The target was a hemerythrin-like domain-containing protein from Hyphomicrobiales, possibly a single domain of the full protein. Its binding site lay on helices and consisted of a nonpolar patch bordered by polar and charged side chains.

Target sequence: MELEQIISTMRSNFATQLILCEELEAIADSLPGDVDTQKCLQAARMIYPAIKRAHDFEENKVFPLLSTNMGSYYGDAQPPLASSLERLRYEHWEDESYAEELSDALAGRITDVANAETIGYMLRGFFEGLRRHIAFETEFILPLLVRRLEAEN

Starting design, a 64-residue minibinder: RRRRRRRRRKGNSEMKQLVRILLEALGINDDDDDDDVYFLFFVAENGDTDDAEEVLEVFLSQFT

Structure prediction before any mutation:
Amino acid sequence: MELEQIISTMRSNFATQLILCEELEAIADSLPGDVDTQKCLQAARMIYPAIKRAHDFEENKVFPLLSTNMGSYYGDAQPPLASSLERLRYEHWEDESYAEELSDALAGRITDVANAETIGYMLRGFFEGLRRHIAFETEFILPLLVRRLEAEN
Amino acid sequence: RRRRRRRRRKGNSEMKQLVRILLEALGINDDDDDDDVYFLFFVAENGDTDDAEEVLEVFLSQFT
């Protein structure tokens, strides 16, 4: 896969996930009395697959590019990169687990008033965390790929 | 004047129709088993035009 295509795919995955975050925030804002059940089922259907697809792409295509020969070429000039990639893998695992729990909650008894408060907290924790994850990758990871592309051309 | 918020726009019917037309031209069934097709319609329905075009371009790149 060409480096241009890797960058484009990463941006596309960000866009999908950020639109999902907006829809999750709208659901959270609609609780308890204005919930749209169809939106909840839509979200429950897609949360895990959307983030899993993005995480797998990054771990299989993006992170190996950043790790390969970077330490040997630059020496230890980039110690934050290795730690950052390890942190991102941990966040992927953490967010995937969270996505599974959140999907079950959204597909379940969301209209029950007792569950609405708990689900609201779950929604906000998830989309705020996912936004921070994507913001870090946009600010610190994606530019590394762009600079590499510019160096190769 | 304040711009309309896009989150609750009545569905983006032009983008959804474009997606459907392109999928039919590619011979792709609109059954909901494929996550990538589902995501494409999700973004067409809920995203702004720039986001939908970006996702669509990446999706289409596998066929060119």

Nothing was measured in the laboratory: every structure and outcome came from computational prediction.

The patch comprised target I19, L20, M46, P49 and A50, with E23, K39, Q42, R45 and R53 around it. The binder's second helix lay over it through Y38, F39, F42, V43 and N46, while binder D35 and D36 formed salt bridges with target R45 and R53. The third helix ran along the target from Q5 to I19. Each variant carried binder mutations made on the baseline, the best design up to that point.

Predicted binding after F42→N and V55→I was greatly reduced. Binder F42 had packed against target I19, L20, E23, Q42 and M46, whereas V55 had only grazed target S12, A15 and T16. The variant could not be placed on the target with confidence. Exchanging a large nonpolar ring for a small polar amide probably left the patch poorly covered, although the two mutations were not separated.

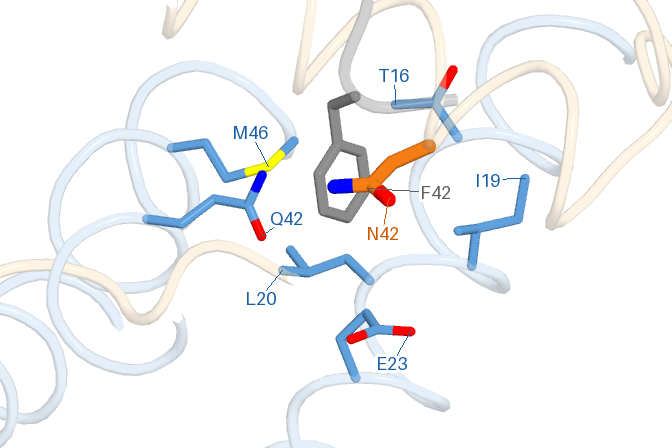
F42→N, laid onto the earlier design's pose near target I19, L20 and M46, with the old side chain in gray, the new one in orange and target residues in blue. Here and below, any dashes link polar atoms that lie close in one sampled model; a bond that most other predictions lack is treated as absent in the text.

F42→L with V58→H was predicted to weaken affinity sharply relative to the baseline. Again, no reliable binding pose emerged. Leucine kept position 42 nonpolar but lacked the reach and flat face of phenylalanine. Histidine put a larger, polar ring where valine had fitted against target S8, T9 and S12. Either could have spoiled the fit.

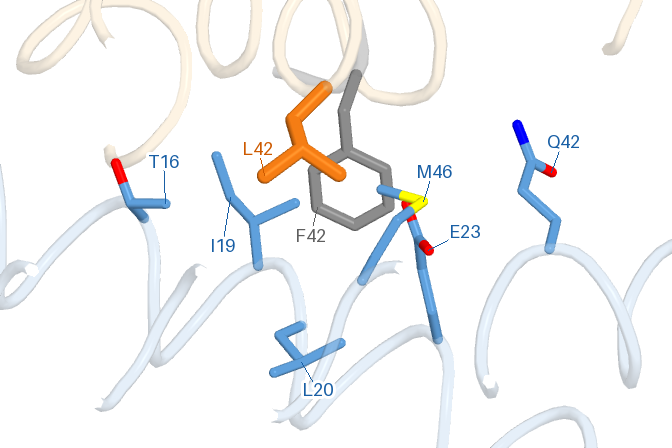
F42→L beside target I19, L20, E23, Q42 and M46.

The combination of D32→E and F39→D was a large predicted regression. The backbone of binder D32 had hydrogen-bonded to target R45, and F39 had rested on target M46, P49, A50 and R53. The model gave no dependable complex. Because glutamate preserved the loop's charge, the likelier cause was aspartate at 39, a charge that would be costly to bury against a largely nonpolar surface.

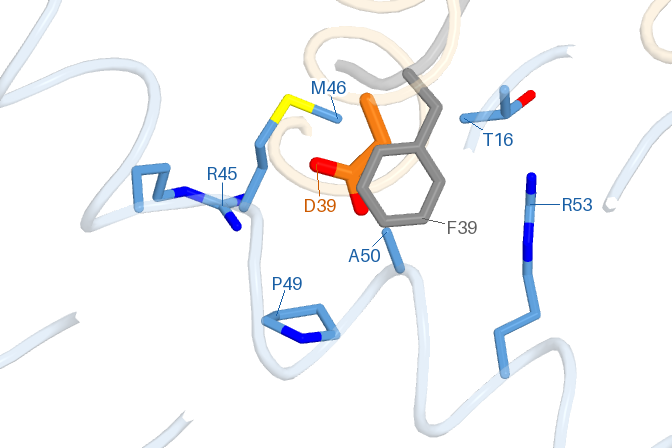
F39→D, laid onto the earlier design's pose near target M46, P49, A50 and R53.

In the Y38→F and F39→M variant, predicted recognition of the target improved. Binder F38 kept the tyrosine's contacts with target R45 and M46 and added Q42, while M39 covered the same residues as F39. Binder E45 and N46 also gained hydrogen bonds to target Q42, and the D33 backbone gained one to target R45. Dropping the hydroxyl and introducing a flexible nonpolar chain may have let the helix settle more closely, though neither could be credited alone. Both mutations entered the baseline.

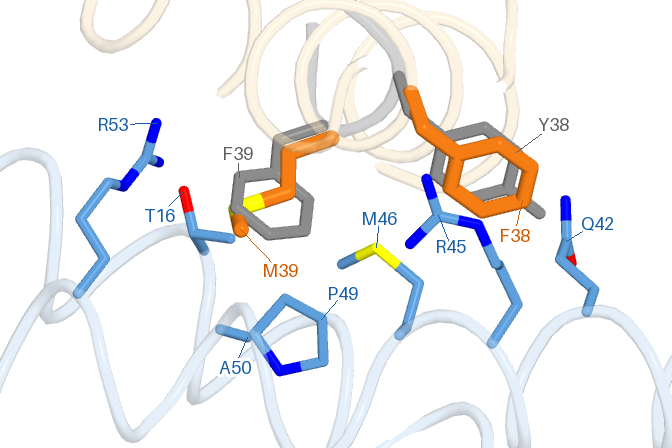
Y38→F and F39→M with target Q42, R45, M46, P49, A50 and R53.

K16→V with N46→H gave a predicted gain in affinity. Binder position 16, in the first helix, had no stable target contact before or after. N46 had packed on target E23 and hydrogen-bonded to target K39 and Q42. H46 kept the packing and the Q42 bond but exchanged K39 for E23 as a hydrogen-bond partner, and the binder D33 backbone bond lapsed. Histidine plausibly suited the acidic E23, although an indirect effect of V16 was not excluded. This variant became the baseline.

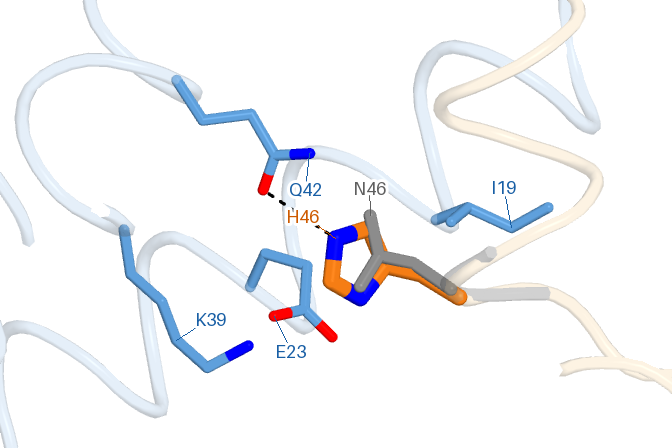
N46→H near target E23, K39 and Q42.

The binder with E54→S and V58→Y was predicted to underperform the baseline by a wide margin. S54 lost the packing on target R11 and only brushed S12. Y58 retained target T9 but lost S8 and S12, and binder V55 lost the packing it had by then made on S12. The return of the binder D33 bond to target R45 did not compensate. Tyrosine may have been too bulky for these closely spaced helices, and serine too short to reach R11.

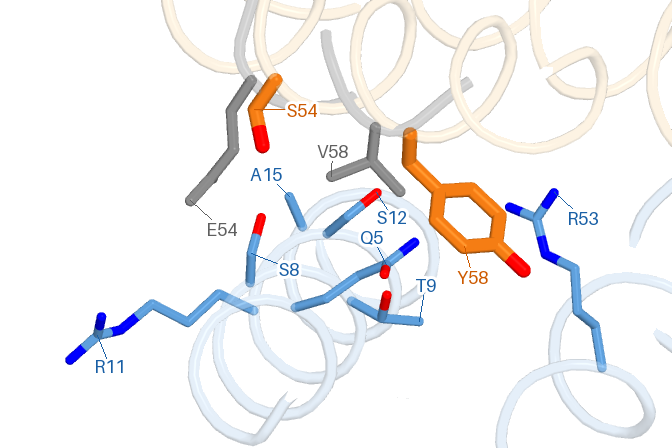
E54→S and V58→Y facing target S8, T9, R11 and S12.

Predicted binding after E54→L and L56→I was essentially unchanged. Binder L54 packed on target R11, as glutamate had, and also reached S12, while position 56 stayed off the interface. This suggested that position 54 did not need a negative charge to lie against the arginine. The baseline was retained.

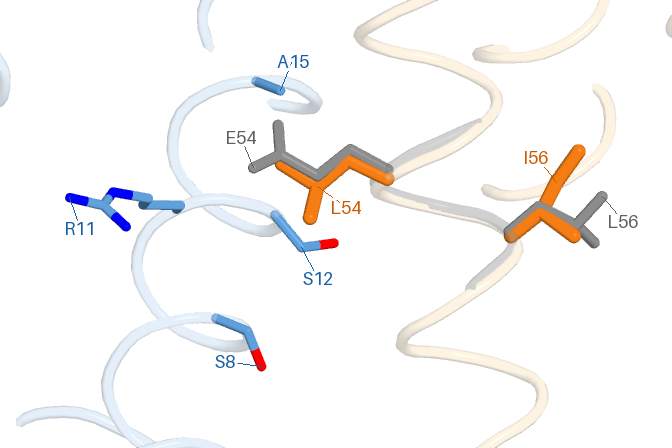
E54→L and L56→I, with target R11 and S12 among the residues drawn.

D32→S with F38→T was predicted to reduce affinity severely. S32 lost the backbone hydrogen bond to target R45. T38 made only glancing contact with target R45 and M46, where phenylalanine had packed on both and on Q42. The salt bridge from binder D35 to target R45 also disappeared, though binder E54 gained contact with target S12. A short, branched threonine probably could not replace the ring's broad surface.

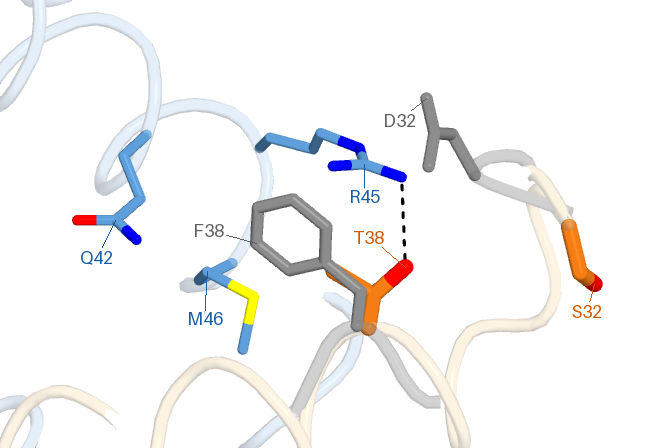
F38→T and D32→S near target Q42, R45 and M46.

T49→A with S61→E brought no appreciable predicted change from the baseline. Binder position 49 made no persistent contact in either form. E61 gave up serine's hydrogen bond to target Q5 and merely skimmed Q5 and S8. That peripheral bond appeared to contribute little, perhaps because water could replace it. Neither mutation was kept.

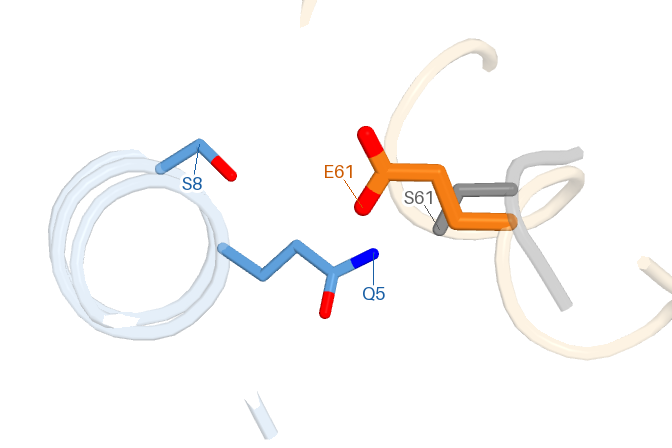
S61→E beside target Q5 and S8.

In the D36→L and F38→L variant, predicted recognition was far poorer than in the baseline. L36 packed on target R53 but could not form aspartate's salt bridge, and L38 scarcely reached target R45 and M46. Other contacts were lost too: binder D32 with target R45, binder M39 with target P49, and binder D51 with target I19. Nonpolar character alone seemed insufficient at 38, though the missing salt bridge could also have explained the loss.

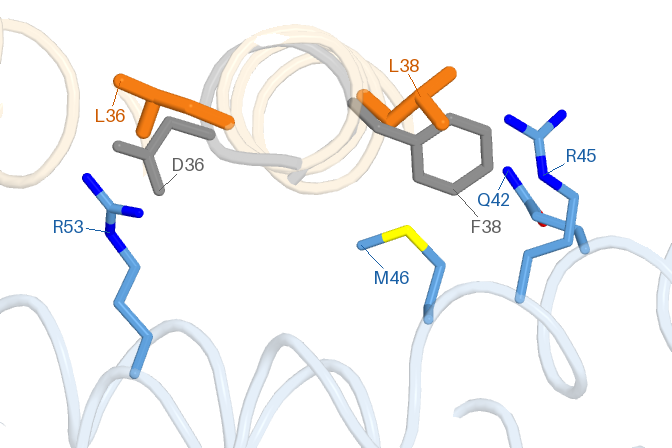
D36→L and F38→L with target Q42, R45, M46 and R53.

D32→S with S61→E gave predicted affinity on a par with the baseline, which remained in place. The binder lost its hydrogen bonds from position 32 to target R45 and from position 61 to target Q5, so both appeared dispensable. The tolerance of S32 here also pointed to F38→T as the main cause of the earlier loss with that pair.

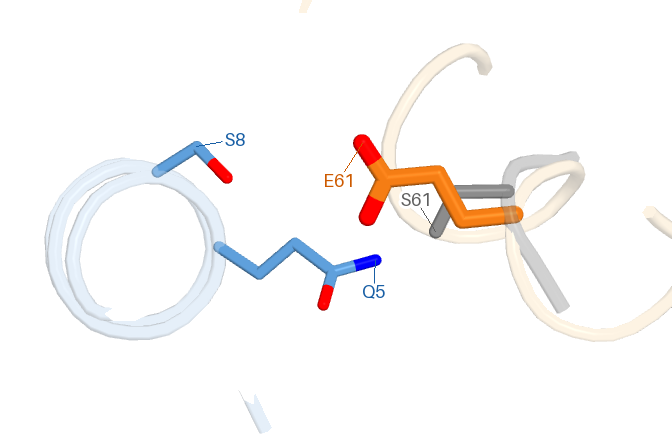
S61→E near target Q5 and S8.

The binder with I21→E and E54→L was predicted to match the baseline. Position 21, in the first helix, had no lasting target contact with either side chain. L54 again packed on target R11 and S12, and again the added contact brought no evident benefit. The mutations were not carried forward.

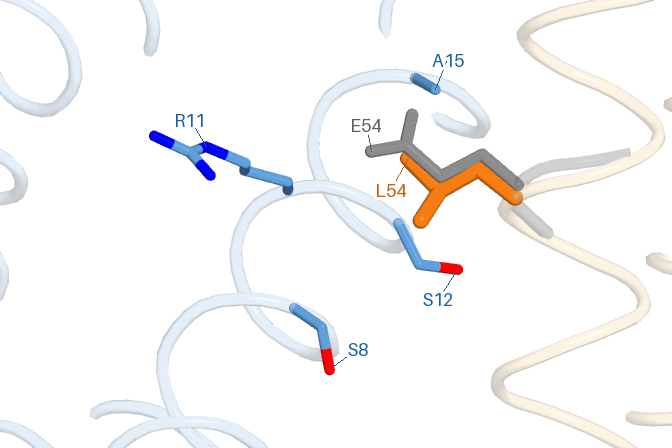
E54→L with target S8, R11, S12 and A15.

Predicted binding after D34→S and S61→D stayed about level, leaving the baseline as it was. Binder position 34 only grazed target R45 as either residue, and D61 made no stable contact in place of the bond to target Q5. The backbone hydrogen bond to target R45 moved from binder D32 to D33, suggesting that the loop could meet this arginine in more than one way.

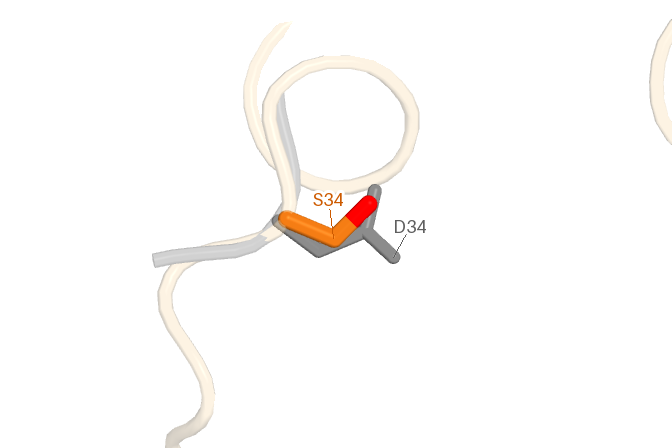
D34→S, with no target residue close enough to be drawn.

D33→W with V58→T was predicted to lower affinity relative to the baseline. W33 lost aspartate's marginal contact with target R45, and the neighbouring binder D32 lost its backbone bond. T58 still packed on target T9 and S12 but no longer on S8. Threonine resembles valine in shape, so its hydroxyl may have been a poor substitute for a packing methyl group, although tryptophan could equally have disturbed the loop.

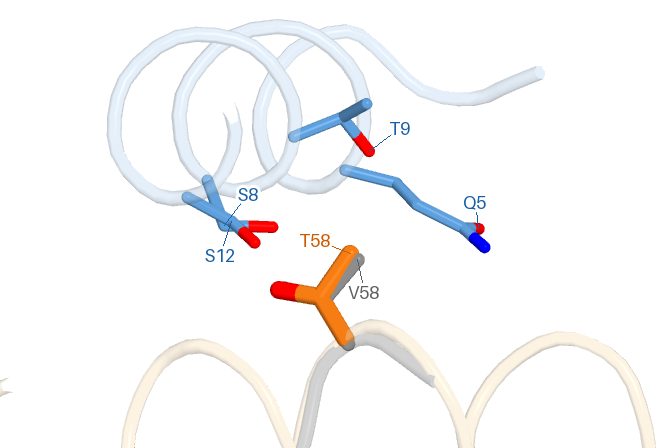
V58→T facing target S8, T9 and S12.

The pairing of D36→M and H46→G was a steep predicted regression. No trustworthy pose was obtained. Methionine removed the charge that had paired with target R53, while glycine removed the side chain that had bonded to target E23 and Q42 and may also have destabilised the helix. Polar anchors at both ends of the binder's second helix were thus lost together, and their separate contributions were unresolved.

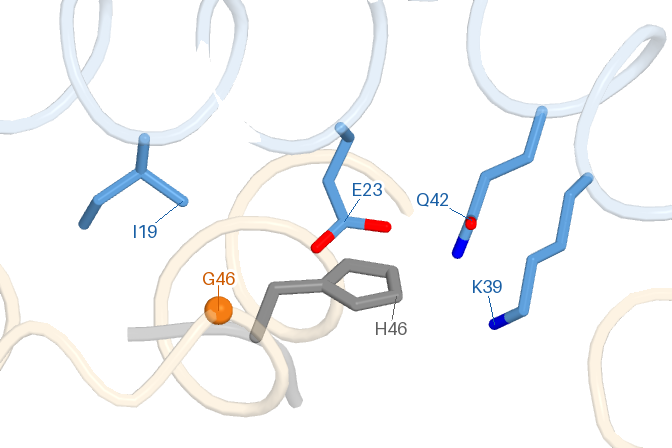
H46→G, laid onto the earlier design's pose near target E23, K39 and Q42.

In the F42→W and H46→R variant, predicted recognition fell far below that of the baseline. W42 kept phenylalanine's contacts except target Q42. R46 formed a salt bridge with target E23 and kept the hydrogen bond to Q42. However, binder V43 and D51 both lost target I19, and binder E45 lost its bond to target Q42, while binder E54 gained packing on target S12. The larger side chains may have lifted the binder off the patch, outweighing the new salt bridge.

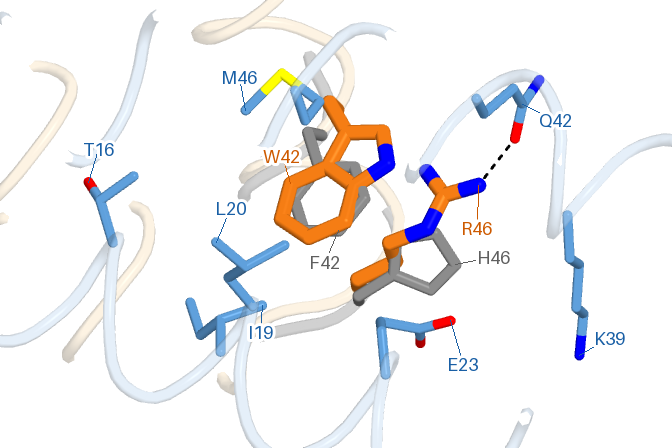
F42→W and H46→R with target I19, L20, E23, Q42 and M46.

The best design overall carried K16→V, Y38→F, F39→M and N46→H. It was predicted to bind far better than the starting design, with a confidently modelled interface.

Final sequence: RRRRRRRRRKGNSEMVQLVRILLEALGINDDDDDDDVFMLFFVAEHGDTDDAEEVLEVFLSQFT

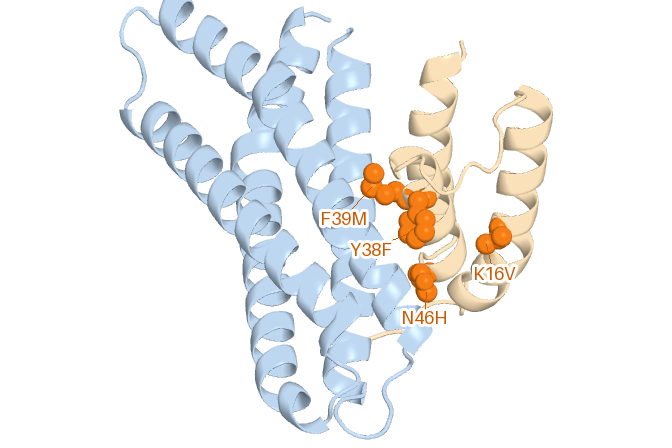
The whole final complex, with the target in pale blue, the binder in pale orange and side chains that differ from the start as orange spheres.

With the caveat that mutations were always made in pairs, the predictions favored a nonpolar face on the binder's second helix, fitted closely to target I19, L20, M46, P49 and A50. This meant phenylalanine at binder positions 38 and 42, methionine at 39 and the unmutated valine at 43. Around it, they favored aspartates at binder 35 and 36 for target R45 and R53, histidine at 46 for target E23 and Q42, and a compact valine at 58 against target S8, T9 and S12. Binder positions 32, 34, 54 and 61 tolerated some substitutions without benefit. The changes to avoid, on these predictions, were a smaller side chain at 38, a smaller or larger one at 42, an acid at 39, loss of charge at 36, glycine or arginine at 46, and bulky or polar residues at 58.